Supplementary Note: Stepwise mutation of a 63-residue minibinder directed at a TIGR03668 family F420-dependent oxidoreductase

The site posed a mixed chemical problem: a cluster of arginines lay beside a nonpolar strand surface, with further lysine, proline and tyrosine side chains around them. A binder therefore had to offer both charge and greasy surface, each in its place. The target was a TIGR03668 family PPOX class F420-dependent oxidoreductase, possibly a single domain of it. All structures and binding outcomes here were computed, not measured, and may be mistaken.

Target sequence: MRSDLMEFVIGQRVARMASVDTNGRPHVVPICFVLDGTSVIYSAIDLKPKSVETKNLRRVRNIANNPSVSILLDRYTEDWAQLGFVILHGAAKVLAQGAERNRAEDLLRKKYSQYEKLLQPGAPMIKINVGRITSWGNLTGVSD
Starting minibinder sequence: DDDAEDEALRLLRELFEVLDISADERRRAEESVRRFFSSGSGSDPDDRDDFLDSVFTYLISRR

The two are predicted to dock like this:
């Protein structure tokens, strides 16, 4: 991943992750995420109450059947000179336990101070191995 | 379904206990939950999960 792509991705706090169900129906939701190195993204599977099982979330069911995902990161402003986007295409899987899951949790807690109180220890993680990347615009601009 | 709306509000209020959120922001967030359910969108459990998870994502992403 080029350094300007990486800086743009690192500077974002919310991404939009797309997945597909067994019928090919699209699903897209906002996610919190962290970039590890140049090719791995982690996102926590965390609902504050424990009433919803991880395997019941639509995005988790989708990636279990088809691991292909896309992630949109964009900056839209009315100052068009600051417009830019990055689209990451990759494969997702769930990390339920283990050292990589623990590392992902640590990285997310460092990025999002709110996770100090809100992320349950041991929460499952979505791991995304980034493959193809599409980008356009001003990737070096500063977000407000 | 009133029971599903009450559960969603309860979940949101648990989040408020750990966030530094103003009374006005709290009121607007609760109102958005009520609108979601009054529109009929809350009848599908997957749509409820997506809605709440998305709201939480934006609240967690605040600096």
């Amino acid at each position: 991943m080029r350094s300007d792509l990486m800086e743009f991705v690192i500077g974002q706090r919310v991404a939009r992750m797309a997945s597909v169900d067994t019928n090919g129906r699209p699903h897209v939701v906002p996610i919190c995420f962290v970039l590890d190195g140049t090719s791995v993204i982690y996102s926590a599977i965390d609902l504050k109450p424990k009433s919803v099982e991880t395997k019941n979330l639509r995005r988790v069911r989708n990636i279990a059947n088809n691991p292909s995902v896309s992630i949109l990161l964009d900056r839209y402003t009315e100052d068009w000179a600051q417009l830019g986007f990055v689209i990451l295409h990759g494969a997702a899987k769930v990390l339920a336990q283990g050292a990589e899951r623990n590392r992902a949790e640590d990285l997310l807690r460092k990025k999002y101070s709110q996770y100090e109180k809100l992320l349950q220890p041991g929460a499952p993680m979505i791991k995304i191995n980034v493959g193809r990347i599409t980008s356009w615009g001003n990737l070096t601009g500063v977000s407000d | 379904d009133d029971d599903a709306e009450d559960e969603a509000l309860r979940l949101l209020r648990e989040l408020f206990e750990v966030l530094d959120i103003s009374a006005d922001e709290r009121r607007r967030a609760e109102e958005s939950v009520r609108r979601f359910f009054s529109s009929g969108s809350g009848s599908d459990p997957d749509d409820r999960d997506d809605f709440l998870d998305s709201v939480f994502t934006y609240l967690i992403s605040r600096r």

In the starting model, binder helix 3 supplied most of the contacts. Its Asp46, Asp47, Asp50 and Asp53 faced target Arg58, Arg59 and Arg61, while Ser54, Thr57, Tyr58 and Ile60 covered target Val14, Pro30, Ile31, Cys32 and Tyr115. Helix 1 added Leu15, Val18 and Leu19 near target Gln114, Lys117 and Leu118. Each candidate below was built on the current lead, which at first was this design.

1. Once the p.Asp50Leu/p.Asp53Arg/p.Thr57Tyr/p.Arg62Ser variant was adopted, the binder was predicted to bind far more loosely, and the lead stayed unchanged. Asp50 had paired with target Arg58 and hydrogen-bonded to His27, Asp53 had paired with Arg59, and Thr57 had lain on Pro30 and Ile31. No trustworthy new arrangement emerged. Replacing two acids that faced arginines, one of them with another arginine, probably contributed.

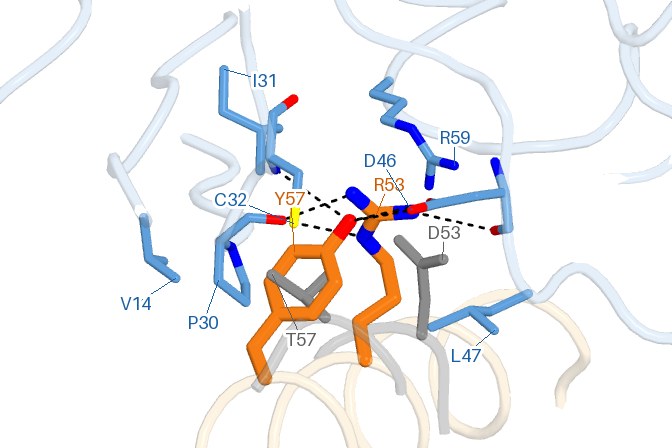
Close-up of p.Thr57Tyr and p.Asp53Arg near target Pro30, Ile31 and Arg59, with old side chains gray, new ones orange and target residues blue. Dashes in these pictures mark polar contacts in a single prediction; the discussion ignores those that don't recur across predictions.

2. Quick pass on p.Asp44Lys/p.Asp46Ser/p.Thr57Asn/p.Ile60Gln: predicted to hurt binding badly, so none was kept. Asp46 had bridged to target Arg58 and Arg61, and Ile60 had filled a patch of Cys32, Tyr112 and Tyr115. The new contacts could not be modelled reliably. Lost negative charge and a polar amide in a greasy patch were plausible causes, though not separable.

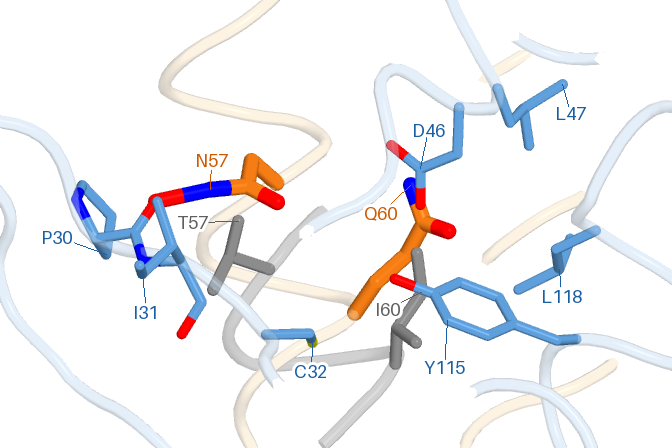
Close-up of p.Ile60Gln and p.Thr57Asn near target Pro30, Ile31, Cys32 and Tyr115.

3. Per the model, binding after p.Val18Leu/p.Asp47Glu/p.Asp49Ala, relative to the current lead, moved upward, and the triple mutant became the new lead. Leu18 on helix 1 still lay on target Lys117, and Glu47 kept the salt bridge to Arg58. Ala49 exchanged target Val52 for Leu47. Elsewhere, binder Glu7 gained contact with Pro49 and hydrogen bonds to Ser51. The contacts did not show which mutation mattered.

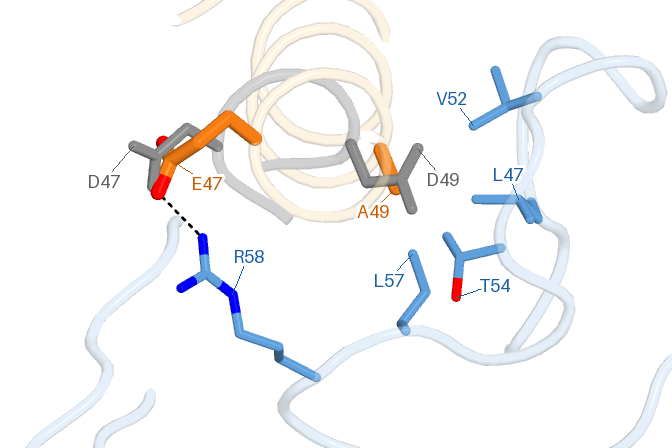
Close-up of p.Asp49Ala and p.Asp47Glu near target Leu47, Val52 and Arg58.

4. Upon p.Glu7Arg/p.Glu14Thr/p.Arg63Pro, the complex was predicted to form about as readily, and the lead was retained. On helix 1, Arg7 gave up Pro49 and Ser51 for target Val52 and a salt bridge with Glu53, while Thr14 moved from Lys117 to Pro49. Pro63, at the tail, only grazed target Arg13 and Gln114. The binder also shifted on the surface, so the old and new contacts were not strictly comparable.

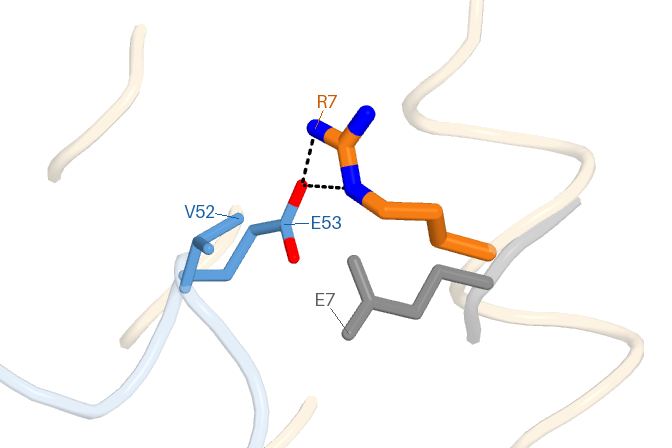
Close-up of p.Glu7Arg near target Val52 and Glu53, with the old binder laid onto the new pose.

5. Predicted binding by the p.Val33Ala/p.Gly40Pro/p.Ser61Ala variant resembled that of the current lead, which was not replaced. Positions 33 and 40 lay away from the target before and after. At the end of helix 3, residue 61 kept its hydrogen bond to target Arg13. That bond came from the binder's backbone, which probably explains why the serine hydroxyl was dispensable.

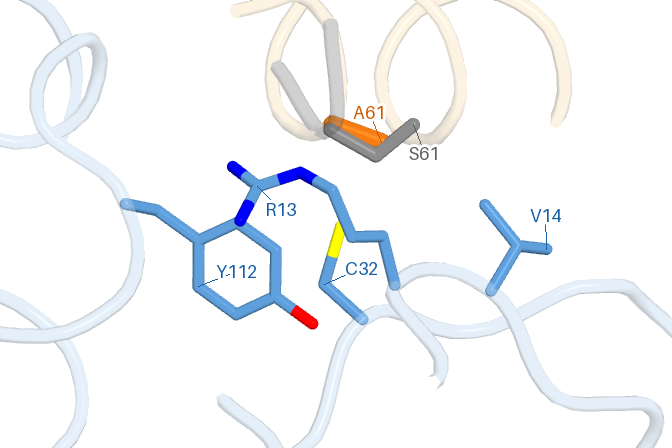
Close-up of p.Ser61Ala near target Arg13, Val14, Cys32 and Tyr112.

6. Once the p.Leu18Met/p.Asp50Ala/p.Ile60Gly variant was adopted, the binder was predicted to bind far more loosely, and the lead stood. Asp50 had held target Arg58 and His27, and Ile60 had touched Cys32, Tyr112, Gln114, Tyr115 and Leu118. The variant's own placement was too uncertain to read. Glycine has no side chain to fill that patch, and alanine carries no charge for the arginine; either loss could have been costly.

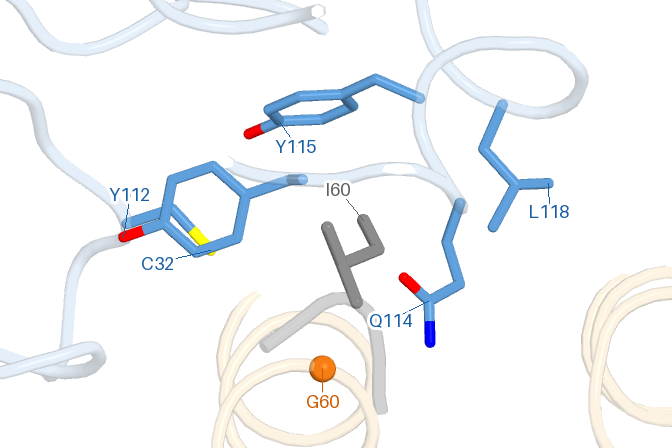
Close-up of p.Ile60Gly near target Cys32, Tyr112, Tyr115 and Leu118, with the variant laid onto the earlier design's pose.

7. Quick pass on p.Glu7Asp/p.Ala8Leu/p.Ser54Lys/p.Arg63Phe: predicted to hurt binding severely, and all four were dropped. Asp7 and Leu8 made no lasting contact, whereas Glu7 and Ala8 had both touched target Pro49. Lys54 left Pro30 for His27 and Val29, and the binder shifted. Tyr58 also lost its hydrogen bond to target Arg16. The shorter acid at position 7 may have fallen short of Ser51, but no single cause was isolated.

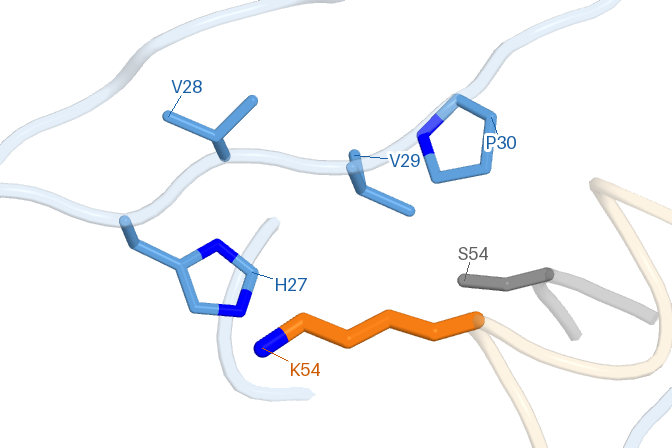
Close-up of p.Ser54Lys near target His27, Val29 and Pro30.

8. Per the model, binding after p.Leu11Phe/p.Glu14Thr/p.Leu15Val/p.Ala29Ile, relative to the current lead, moved upward, and all four mutations were carried forward. On helix 1, Phe11 covered target Lys48 as well as Pro49; its larger aromatic surface may have helped. Thr14 let go of Lys117, and Val15 kept Leu118 but not Gln114. Ile29, on helix 2, stayed clear of the target. The individual contributions remained unresolved.

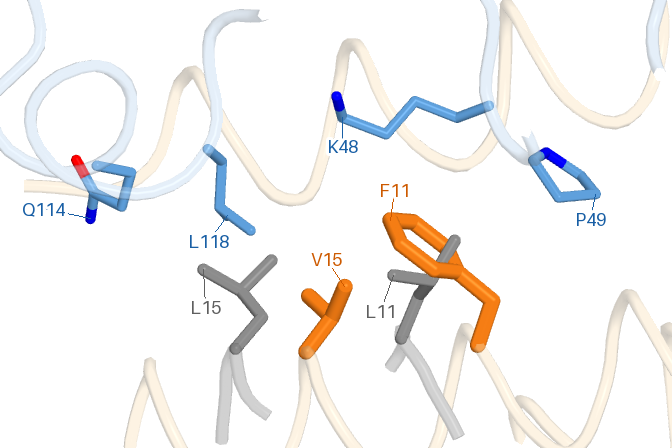
Close-up of p.Leu11Phe and p.Leu15Val near target Lys48, Pro49, Gln114 and Leu118.

9. Upon p.Pro45Tyr/p.Asp53Lys/p.Ser54Met/p.Ser61Asp, the complex was predicted to form far less readily, and the lead was kept. Tyr45 gained target Val52 and Asn56, and Met54 remained on Pro30. Lys53, however, replaced the salt bridge to target Arg59 with a like charge beside it, while pairing with target Asp46 instead. Asp61 lost the backbone hydrogen bond to Arg13. The reversed charge at position 53 was a likely, unproven, liability.

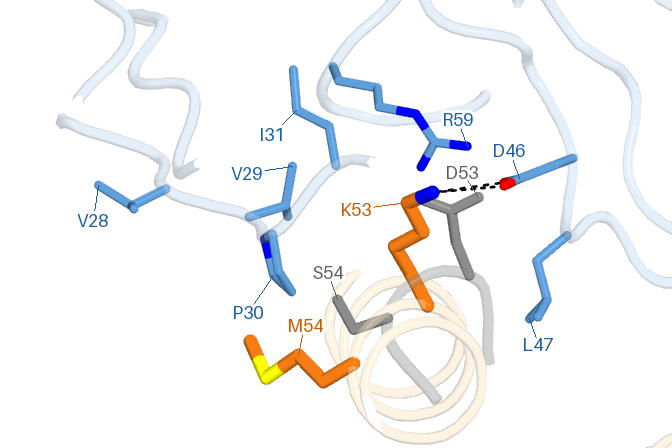
Close-up of p.Asp53Lys and p.Ser54Met near target Pro30, Ile31, Asp46 and Arg59.

10. Predicted binding by the p.Glu47Asp/p.Ala49Asp/p.Ser61Ala variant resembled that of the current lead, which remained in place. Asp47 preserved the salt bridge to target Arg58, and Asp49 traded Asn56 for Val52 and Leu57. Ala61 kept the backbone hydrogen bond to Arg13. Either acid length appeared adequate at position 47, presumably because both carry the same charge.

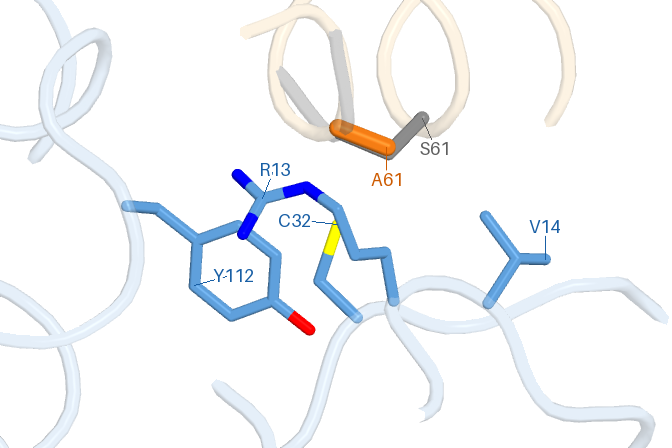
Close-up of p.Ser61Ala near target Arg13, Val14, Cys32 and Tyr112.

11. Once the p.Glu7Arg/p.Ala8Gly/p.Arg28Ala/p.Arg63Pro variant was adopted, the binder was predicted to bind much as before, and the lead did not change. Arg7 lost target Pro49 and scarcely reached Ser51. Positions 8 and 28 touched nothing on the target in either design. Pro63 removed a positive charge close to target Arg13, along with some packing there; these effects may have offset each other.

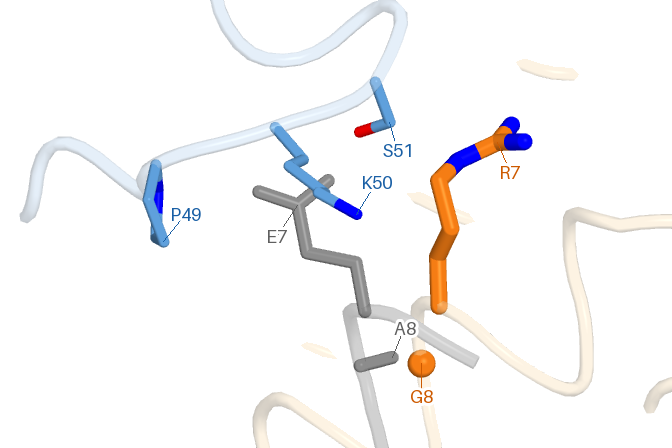
Close-up of p.Glu7Arg and p.Ala8Gly near target Pro49, Lys50 and Ser51.

12. Quick pass on p.Pro45Met/p.Glu47Asp/p.Phe56Val/p.Tyr58Asp: predicted to hurt binding, and the lead was left as it was. Asp47 held target Arg58. Val56 lost the packing that Phe56 had made on Lys48. Asp58 made no steady contact, whereas Tyr58 had covered Val14 and Pro30 and hydrogen-bonded to Arg16. A small charged side chain was probably a poor substitute for that aromatic ring.

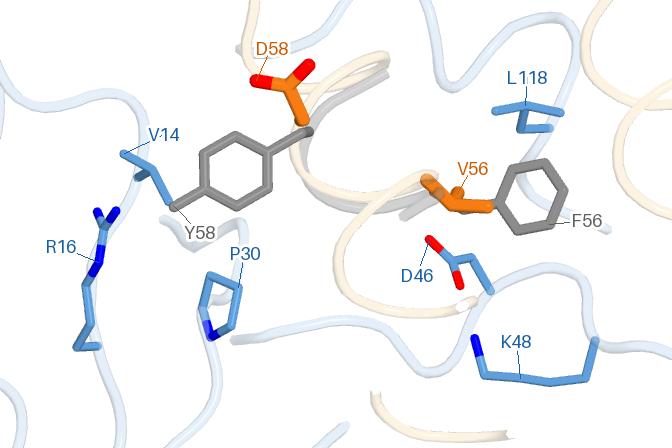
Close-up of p.Tyr58Asp and p.Phe56Val near target Val14, Arg16, Pro30 and Lys48.

13. Per the model, binding after p.Leu19Val/p.Glu47Ile/p.Leu52His/p.Tyr58Leu, relative to the current lead, moved sharply downward, and the lead was retained. Val19 lost target Leu118, and Ile47 could no longer pair with Arg58. Leu58 kept Pro30 but lost Val14 and the hydrogen bond to Arg16, which a hydrocarbon side chain cannot make. His52 gained Pro49 and Val52. The binder moved, so these losses could not be weighed separately.

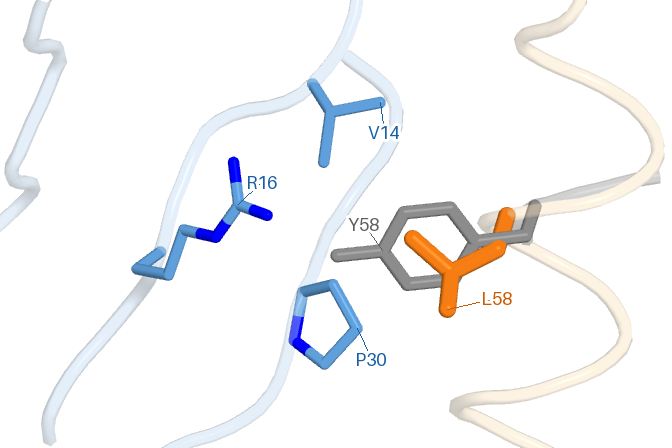
Close-up of p.Tyr58Leu near target Val14, Arg16 and Pro30.

14. Upon p.Asp46Leu/p.Asp50Trp/p.Ser54Phe, the complex was predicted to form far less readily, and the mutations were discarded. Asp46 had paired with target Arg61 and hydrogen-bonded to Asn56; Asp50 had gripped Arg58; Ser54 had sat against Pro30. The replacements had no dependable modelled position. Two uncharged side chains in place of acids beside arginines offered a reasonable explanation.

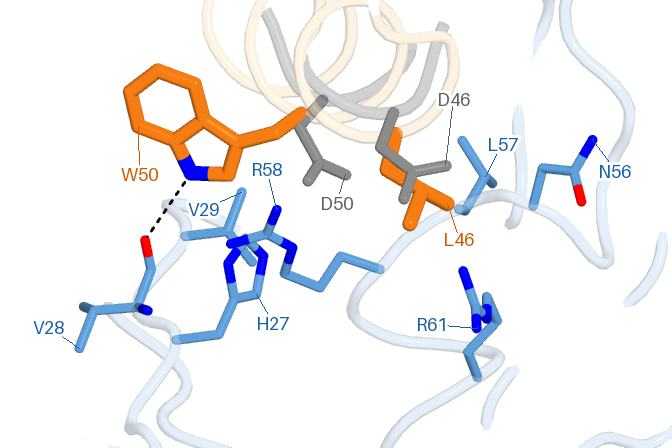
Close-up of p.Asp50Trp and p.Asp46Leu near target Asn56, Arg58 and Arg61.

15. Predicted binding by the p.Arg28Ala/p.Thr57Val/p.Ser61Ala/p.Arg63Pro variant resembled that of the current lead, which was kept. Val57 held target Pro30 and Ile31 and added Val14 and Cys32. Ala61 again used its backbone to reach Arg13, and Ala28 stayed remote. Valine, similar in size to threonine and nonpolar, seemed compatible with this surface, though the added contacts brought no predicted gain.

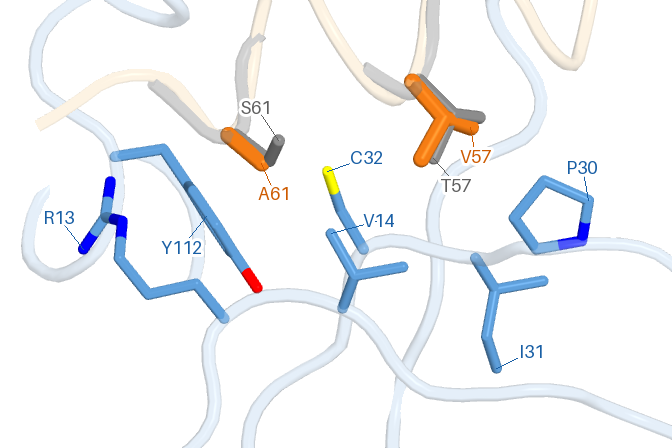
Close-up of p.Thr57Val and p.Ser61Ala near target Arg13, Val14, Pro30, Ile31 and Cys32.

16. Once the p.Asp50Gly/p.Arg62Trp/p.Arg63Leu variant was adopted, the binder was predicted to bind far more loosely, and the lead persisted. Asp50 had made a salt bridge and a backbone-directed hydrogen bond to target Arg58. Arg62 had reached Gln114 through its own backbone, and Arg63 had lain on Arg13. The new contacts were unresolved. Glycine's lack of charge at position 50 was a probable factor.

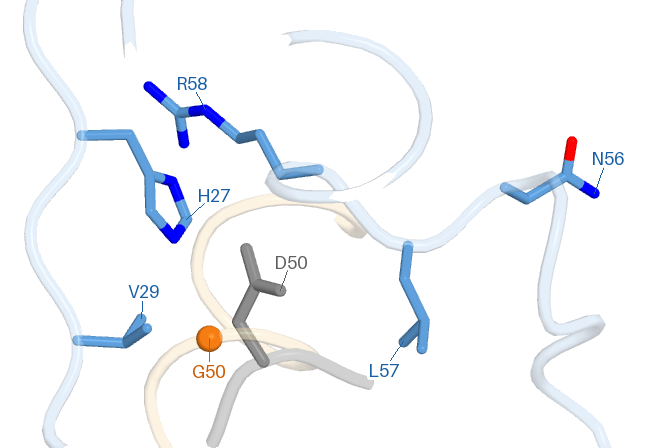
Close-up of p.Asp50Gly near target His27, Asn56 and Arg58.

17. Quick pass on p.Leu19Ala/p.Ala49Ile/p.Ile60Leu: predicted to hurt binding, and the lead was unaltered. Ala19 merely brushed target Gln114 and lost Leu118, as might be expected of a smaller side chain. Ile49 swapped Asn56 for Val52. Leu60 retained Cys32, Gln114, Tyr115 and Leu118 but lost Tyr112. Asp50 also lost its hydrogen bond to the Arg58 backbone.

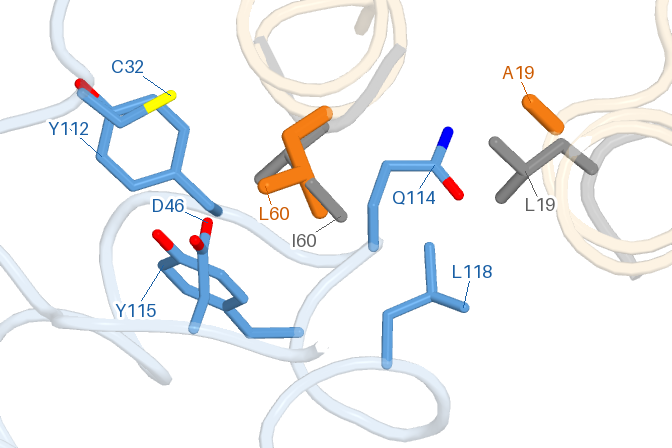
Close-up of p.Ile60Leu and p.Leu19Ala near target Cys32, Tyr112, Gln114 and Leu118.

18. Per the model, binding after p.Val15Ile/p.Tyr58Leu/p.Ile60Val/p.Ser61Pro, relative to the current lead, moved sharply downward, and none was adopted. Ile15 stayed on target Leu118. Leu58 kept Val14 and Pro30 but not the Arg16 hydrogen bond. The shorter Val60 lost Gln114 and Leu118, while Pro61 gained several neighbors. The contacts alone did not account for so large a predicted drop.

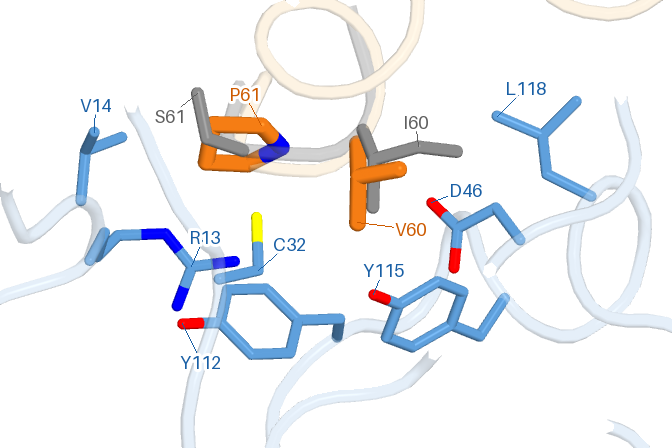
Close-up of p.Ile60Val and p.Ser61Pro near target Arg13, Cys32, Tyr112 and Leu118.

19. Upon p.Leu18Tyr/p.Leu52His/p.Asp53Asn/p.Tyr58Leu, the complex was predicted to form less readily, and the lead was not replaced. Tyr18 lay on target Lys117, and His52 gained Leu47, Lys48 and Pro49. Asn53, being uncharged, gave up the salt bridge to Arg59 for a hydrogen bond to the Pro30 backbone. Leu58 lost Pro30 and the Arg16 hydrogen bond. The losses at 53 and 58 probably outweighed the gains.

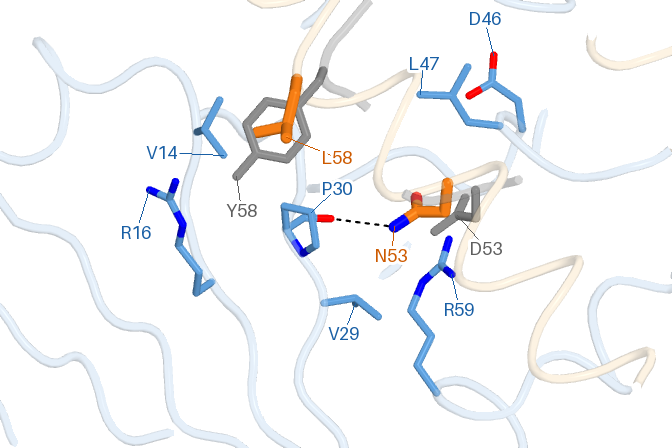
Close-up of p.Asp53Asn and p.Tyr58Leu near target Arg16, Pro30 and Arg59.

The best design overall was therefore the lead established by candidate 8, which combined its four mutations with the three from candidate 3 and was predicted to bind better than the starting design.

Final minibinder sequence: DDDAEDEALRFLRTVFELLDISADERRRIEESVRRFFSSGSGSDPDERADFLDSVFTYLISRR

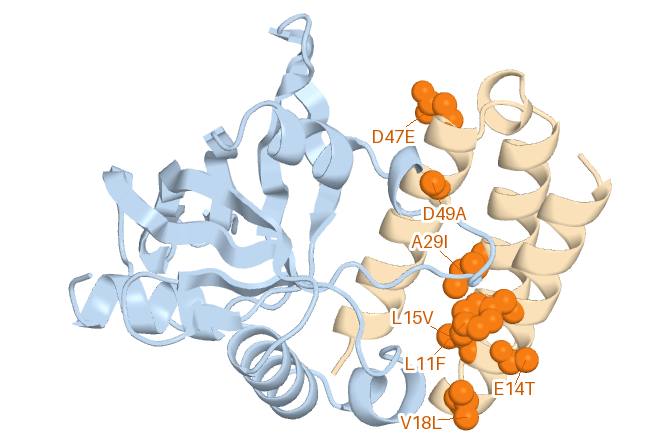
The whole final complex, with the target pale blue, the binder pale orange and side chains that differ from the start shown as orange spheres.

For this target, the predictions favored an acidic face on helix 3. Asp46, Asp50 and Asp53 answered target Arg61, Arg58 and Arg59, and every variant that replaced any of them was predicted to be worse, though always alongside other mutations. Position 47 accepted aspartate or glutamate. Uncharged or basic side chains are best avoided at 46, 50 and 53.

Beside the acids, the predictions favored Tyr58, which combined packing on Val14 and Pro30 with a hydrogen bond to Arg16; neither leucine nor aspartate accompanied a good result. Ile60 suited the Cys32, Tyr112 and Tyr115 patch, and glutamine, glycine, valine and leucine all appeared in weaker variants. Position 57 tolerated threonine or valine, while Ser54 was best left small. On helix 1, Leu19 appeared worth keeping, and Phe11 was a promising but unisolated choice over Lys48 and Pro49.

Some positions were permissive: alanine at 61 preserved the backbone hydrogen bond to Arg13, and proline at 63 was tolerated, as was arginine at 7. Because mutations were tested in groups, these are preferences to test singly, not established rules.